The target is Lipoprotein, with the sequence: MPQANATDIKQSNINSCVDGAVKYKVASKSDATKLCKCTIGVRSNMTIGQMWEIESYAKDKKDPSSLPYVKTMQKDLQQCTVGLDLKQPQKPA

The starting minibinder is: NEEEALAGTNMFDENASPRFQKRVIVFNIALIILVLAWFLIERKLKRKLKKGKISKKEKKKLEKKYKKEAIDATLEMMEDLEKEL

Computed backbone of the complex, before any changes:
């Protein structure tokens, strides 16, 4: 993939988020776009070390929401769902 | 060391390698899906508690179980997304 600046990286994440949300039948493209823009914005301050810690917890079958910064982030991400018609994720056929 | 220095940087850092940027994209998709799944699980169980079908203790137990199952499913999804990118 070509090298991108910070704005392009966020936009690429938003685009991929929308594609994933539609793929897993979470939302319409319109609602997925709103969701992804909000959630990517919430995570803009997350460090790579925090990302690795969350992945480590998940792989060790520990609950990542036990981490204080994850609890805070989870509340902010839940605010991003307000007013959207979201469905439980379904594996693609 | 270099890993510790990278660990302190923002996940949207434009200086990160293209391969690392792919990892970030997969992580972001997975995290959004997981959080949504957790939200819907809690909403469903809250409705069952309100209807008197489960106790407060049963809600906590089921919530923990279903959240753990959602984590496992999300890890599988991350592997699938990595193959596509």
């Amino acid at each position: 993939m070509p090298q991108a600046n910070a704005t392009d990286i966020k936009q690429s994440n938003i685009n991929s988020c929308v594609d994933g949300a539609v793929k897993y039948k979470v939302a319409s493209k319109s609602d997925a776009t709103k969701l992804c823009k909000c959630t990517i914005g919430v995570r803009s301050n997350m460090t790579i070390g925090q990302m690795w810690e969350i992945e480590s917890y998940a792989k060790d079958k520990k609950d990542p929401s036990s981490l204080p910064y994850v609890k805070t982030m989870q509340k902010d991400l839940q605010q991003c769902t307000v007013g959207l018609d979201l469905k439980q994720p379904q594996k693609p056929a | 060391n270099e890993e510790e220095a990278l660990a302190g940087t923002n996940m949207f850092d434009e200086n990160a390698s293209p391969r690392f940027q792919k990892r970030v994209i997969v992580f972001n998709i997975a995290l959004i899906i997981l959080v949504l799944a957790w939200f819907l699980i809690e909403r469903k169980l809250k409705r069952k508690l309100k209807k008197g079908k489960i106790s407060k203790k049963e809600k906590k137990k089921l919530e923990k179980k279903y959240k753990k199952e959602a984590i496992d499913a999300t890890l599988e999804m991350m592997e699938d997304l990595e193959k596509e990118l």

Nothing here is measured in a lab: the structures and the effect of each replacement are all computed predictions.

## Variant 1: L31H

L31, on the binder's second helix, rests against the target's R43 and M73. Once L31H is made, the predicted interaction with the target is strengthened, and this variant becomes the working design.

The histidine stays against R43 and also hydrogen bonds to it, while binder F12 gains contact with the same arginine. The likely reason for the gain is that leucine can only pack against an arginine, whereas histidine can also accept a hydrogen bond from its charged end.

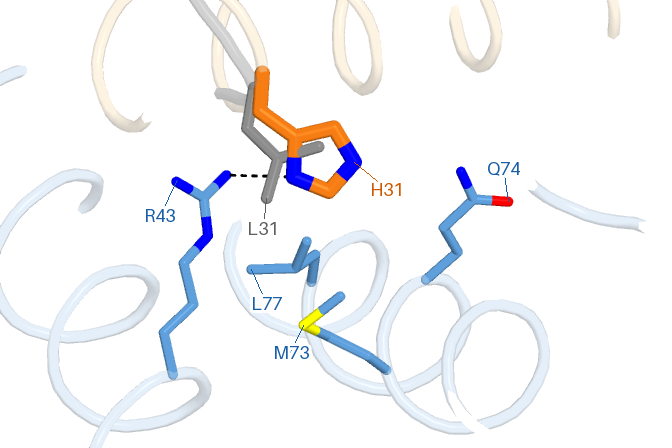
L31H, with the old side chain in gray, the new one in orange, and target residues R43, M73, Q74 and L77 in blue. Here and below, any dashes link polar atoms that lie close in one sampled model; the discussion ignores those that don't recur across predictions.

## Variant 2: I25H and H31M

Both positions are on helix 2, where I25 touches target N13 and H31 hydrogen bonds to target R43. The predicted affinity conferred by I25H with H31M trails that of the working design, so neither is kept.

H25 hydrogen bonds to target N13 and S16 and touches S12. M31 lies against target R43, I54 and M73 but makes no hydrogen bond. Losing that bond is a plausible cause, although the cost of burying a polar residue at 25 could also contribute.

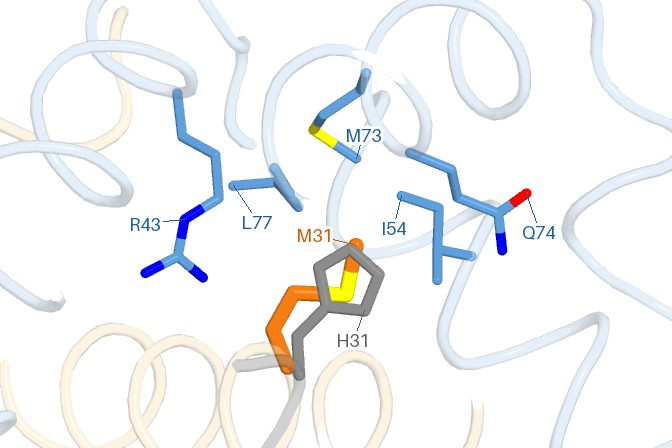
H31M with target residues R43, I54, M73, Q74 and L77.

## Variant 3: V35Y

V35 sits one turn past H31, against target L77. Following V35Y, predicted affinity is maintained at about the level of the working design, and valine stays.

The tyrosine spreads over target Q74, L77 and Q78, hydrogen bonding to the Q74 backbone and to Q78. Meanwhile, binder H31 and F12 lose their hold on target R43, so the gains and losses may simply cancel.

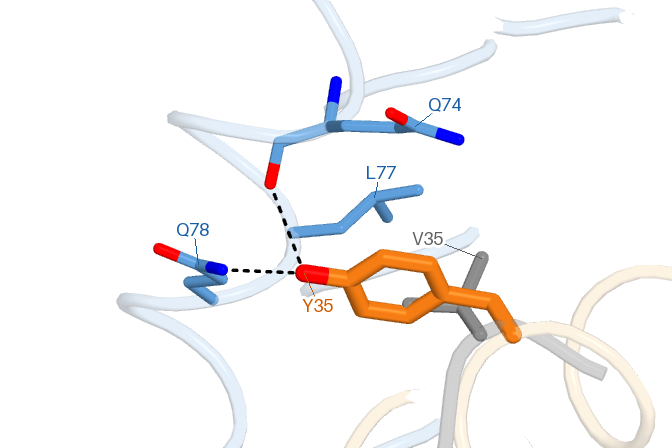
V35Y with target residues Q74, L77 and Q78.

## Variant 4: A7L and M11L

A7, in helix 1, touches target W52 and makes a backbone hydrogen bond with G49. M11, in the following loop, pairs backbones with target M46 and contacts M46 and M51. On this prediction, A7L with M11L would make binding essentially no different, and the pair is set aside.

Both backbone bonds survive, and the leucines add contacts along target T47, I48 and G49. This stretch probably depends more on main-chain pairing, which either set of side chains allows, than on extra packing.

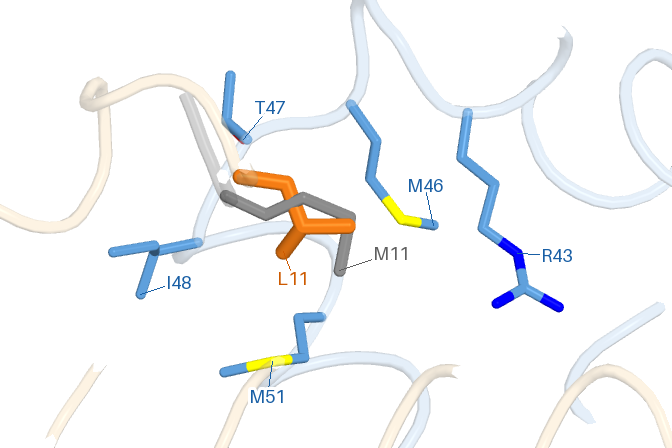
M11L with target residues R43, M46, T47, I48 and M51.

## Variant 5: G8E and W38F

G8, in helix 1, only grazes target T47, while W38, in helix 2, leans on target Q74. Once G8E and W38F are made, the modelled interaction is strengthened, and both join the working design.

The new residues' own contacts do not explain this, since E8 still only grazes T47 and F38 just brushes target D63. Elsewhere, binder A7 gains a backbone hydrogen bond to T47, binder T9 meets target I48, and binder K67 forms a salt bridge with D63. The binder may be seated a little differently, but neither replacement can be credited alone.

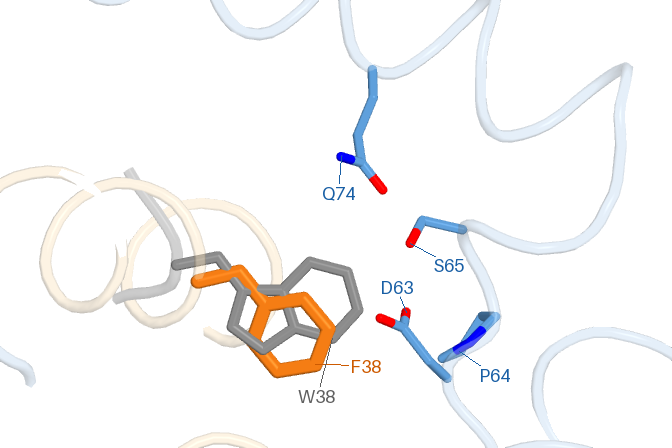
W38F with target residues D63, P64, S65 and Q74.

## Variant 6: E14K

The loop residue E14 hydrogen bonds to the backbone of target N5 and A6 and touches N5 and I9. The computed affinity conferred by E14K roughly equals that of the working design, which keeps its glutamate.

Lysine retains only the contact with N5. Since the charge is reversed and the hydrogen bonds vanish at no clear cost, those bonds are probably worth little, as often happens where water can take their place.

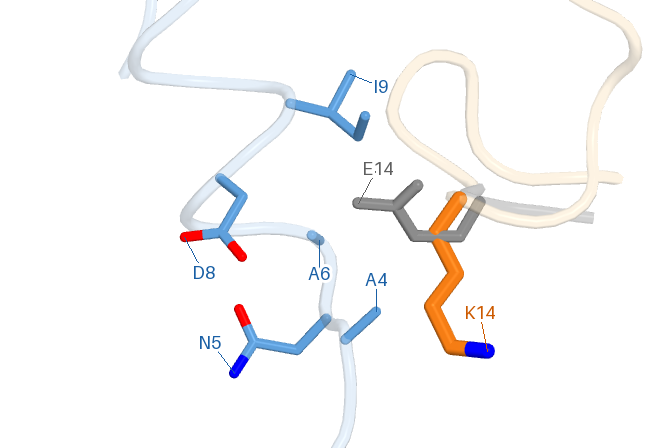
E14K with target residues A4, N5, A6, D8 and I9.

## Variant 7: N28D and K68T

N28, in helix 2, hydrogen bonds to target N13 and R43 and sits against I40 and R43. K68, in helix 3, hardly reaches target K61. Following N28D and K68T, predicted affinity decreases relative to the working design, and both are dropped.

D28 forms a salt bridge with R43 but lets go of N13 and I40, and T68 has no lasting contact. Aspartate lacks asparagine's side-chain hydrogen bond donor, so charge pairing may be a poor trade for an amide that links N13 and R43. That makes N28D the likelier cause, though it is not tested alone.

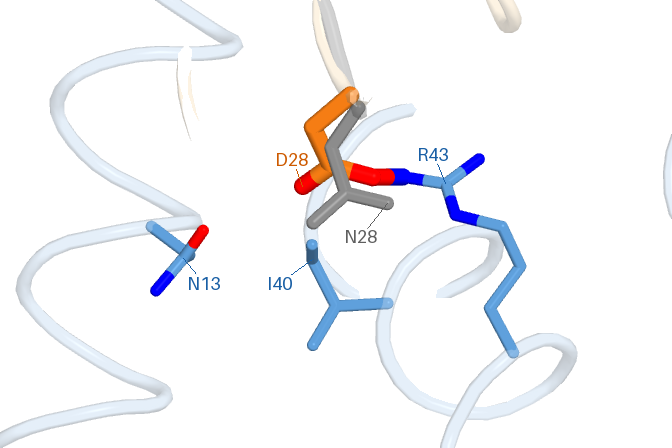
N28D with target residues N13, I40 and R43.

## Variant 8: L6P

L6, in helix 1, lies against target I48 and W52. On this prediction, L6P would leave binding about the same, so leucine remains.

Proline keeps only a faint contact with I48, and binder A7 comes away from W52. Packing from this part of the helix seems dispensable, and proline tends to be less disruptive near the start of a helix than in its middle.

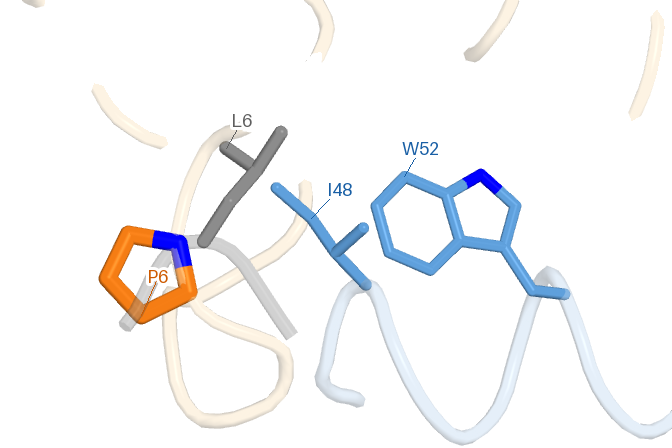
L6P with target residues I48 and W52.

## Variant 9: A73F

A73, in helix 3, has no consistent contact with the target. Once A73F is made, the predicted interaction is strengthened, and the replacement is carried forward.

The phenylalanine reaches target Y24, P89, Q90 and K91. An aromatic ring suits tyrosine and proline rings as well as the aliphatic stem of lysine, so the gain probably comes from covering a surface that alanine is too short to reach.

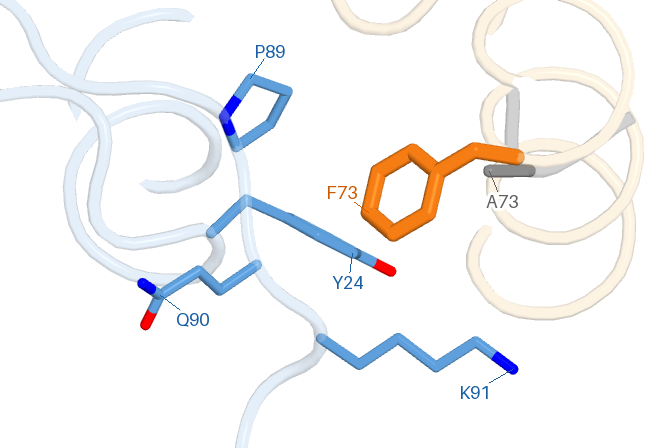
A73F with target residues Y24, P89, Q90 and K91.

## Variant 10: A7G

Binder A7 now makes backbone hydrogen bonds with target T47 and G49 and touches W52. The expected affinity conferred by A7G about matches that of the working design, and alanine is retained.

Glycine gives up T47 and W52 but keeps the bond to G49. As with leucine in variant 4, this suggests that side-chain size matters little here while the backbones stay paired.

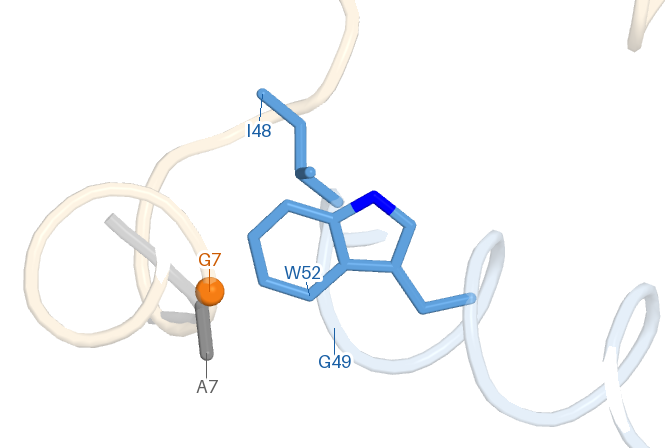
A7G with target residues I48, G49 and W52.

## Variant 11: N10S

N10, in the binder's loop, hydrogen bonds to the backbone of target S44. Following N10S, modelled affinity is maintained, and the working design stays as it is.

The shorter serine loses that bond and only skims target S44, M46, T47 and I48. The flanking binder residues T9 and M11 pair with the target's backbone, which may be enough to hold the loop in place.

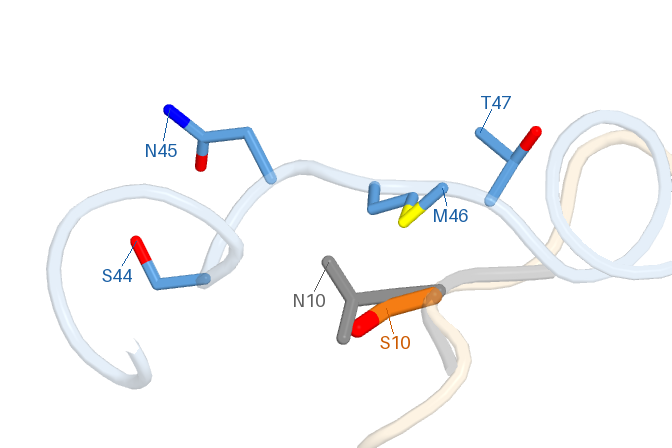
N10S with target residues S44, N45, M46 and T47.

## Variant 12: E76D

E76, in helix 3, forms a salt bridge with target K91. On this prediction, E76D would make no real difference to binding, and it is not adopted.

Aspartate is one methylene shorter but makes the same bridge, presumably because the flexible lysine can adjust to either acid.

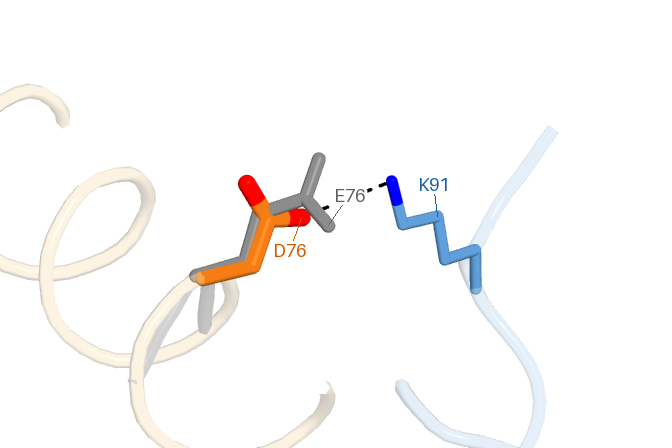
E76D with target residue K91.

## Variant 13: A16L

A16 lies in the loop leading into helix 2 and does not reliably touch the target. Once A16L is made, the predicted interaction is greatly strengthened, and leucine enters the working design.

L16 settles against target I48. Binder M11 also gains contact with target R43, while some other contacts lapse, including that of binder T9's side chain with I48. Burying leucine against isoleucine shields both from water, which probably drives the gain and may also steady the loop.

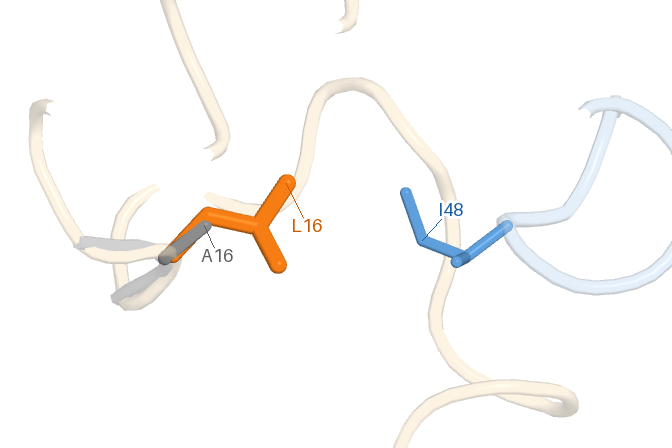
A16L with target residue I48.

## Variant 14: K68Y

In the working design, K68 on helix 3 has no stable partner on the target. The predicted affinity conferred by K68Y is level with that of the working design, so lysine stays.

Tyrosine makes only a glancing contact with target K61. A larger side chain apparently adds little when there is so little surface within its reach.

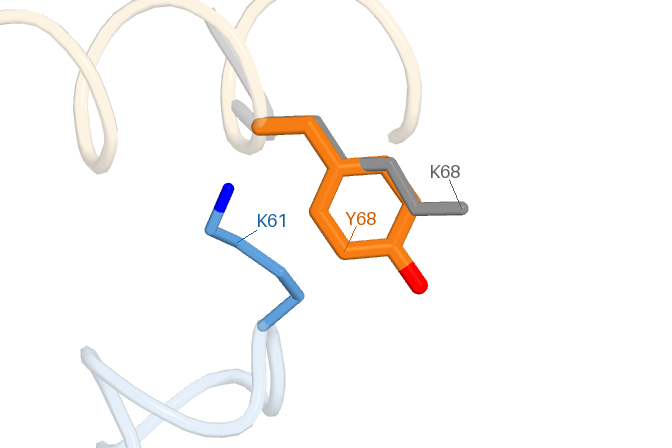
K68Y with target residue K61.

## Variant 15: F38H

F38, on helix 2, now rests against target D63. Following F38H, computed affinity holds about steady, and the working design keeps phenylalanine.

Histidine could in principle hydrogen bond to an aspartate, but here it merely brushes D63. The choice between these two rings seems to matter little.

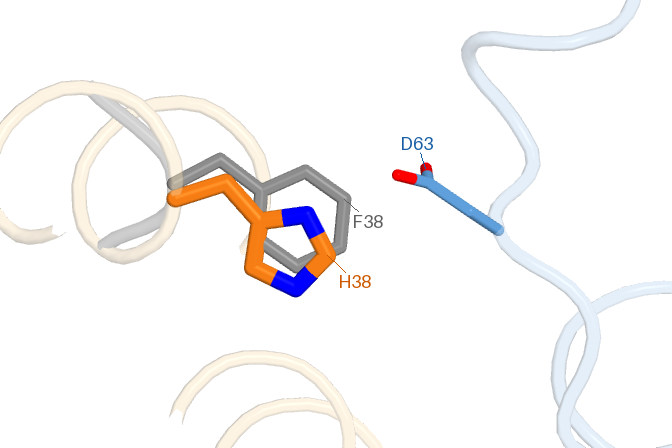
F38H with target residue D63.

## Variant 16: L36I

Binder L36, on helix 2, contacts target L35. On this prediction, L36I would leave binding much as it is, and it is not carried forward.

Isoleucine keeps L35 and adds target L86, while binder I32 picks up target C17 and I40. The two isomers probably cover this hydrophobic patch about equally well despite the added contacts.

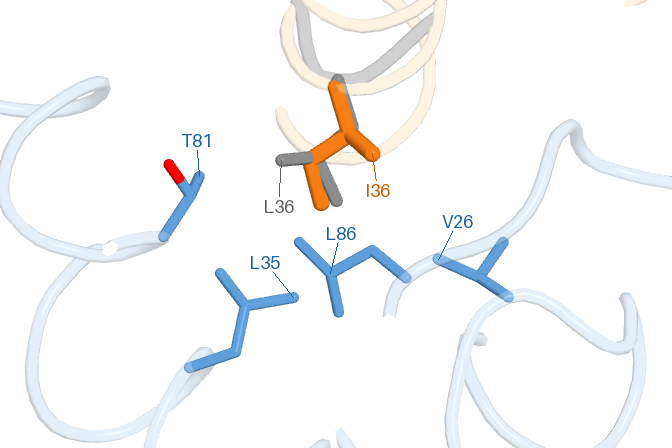
L36I with target residues V26, L35, T81 and L86.

## What the target wants from a binder

The best design in the series is variant 13, which carries G8E, A16L, L31H, W38F and A73F. It is predicted to bind far better than the start, and its interface is modelled with confidence.

Its sequence is: NEEEALAETNMFDENLSPRFQKRVIVFNIAHIILVLAFFLIERKLKRKLKKGKISKKEKKKLEKKYKKEAIDFTLEMMEDLEKEL

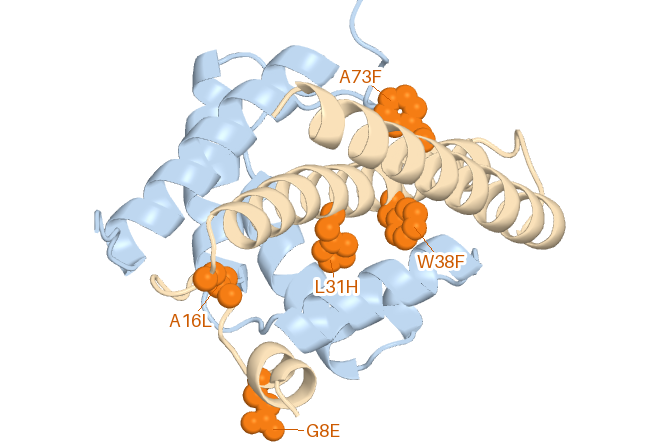
The final complex, with the target in pale blue, the binder in pale orange and the side chains that differ from the start as orange spheres.

The predictions favor hydrophobic side chains where they can reach nonpolar target surface: above all leucine at binder position 16, against target I48, and also phenylalanine at 73, against target Y24 and P89. Around target R43 they favor neutral hydrogen bonding groups, namely histidine at 31 and probably asparagine at 28. E8 and F38 are supported only as a pair.

The rest of the modelled interface rests on backbone pairing of binder positions 7, 9 and 11 with target G49, I48 and M46, on hydrophobic binder residues such as F12, F27 and I32, and on salt bridges such as binder R23 with target E55. These last four binder residues are never varied, so their importance is inferred from structure alone.

Binder positions 6, 7, 10, 11, 14, 35, 36, 38, 68 and 76 each accept at least one alternative with little predicted change, even when contacts are added. The thing to avoid appears to be disturbing the hydrogen bonds around target R43 and N13, whether with methionine at 31 or aspartate at 28, bearing in mind that each is seen only alongside another replacement.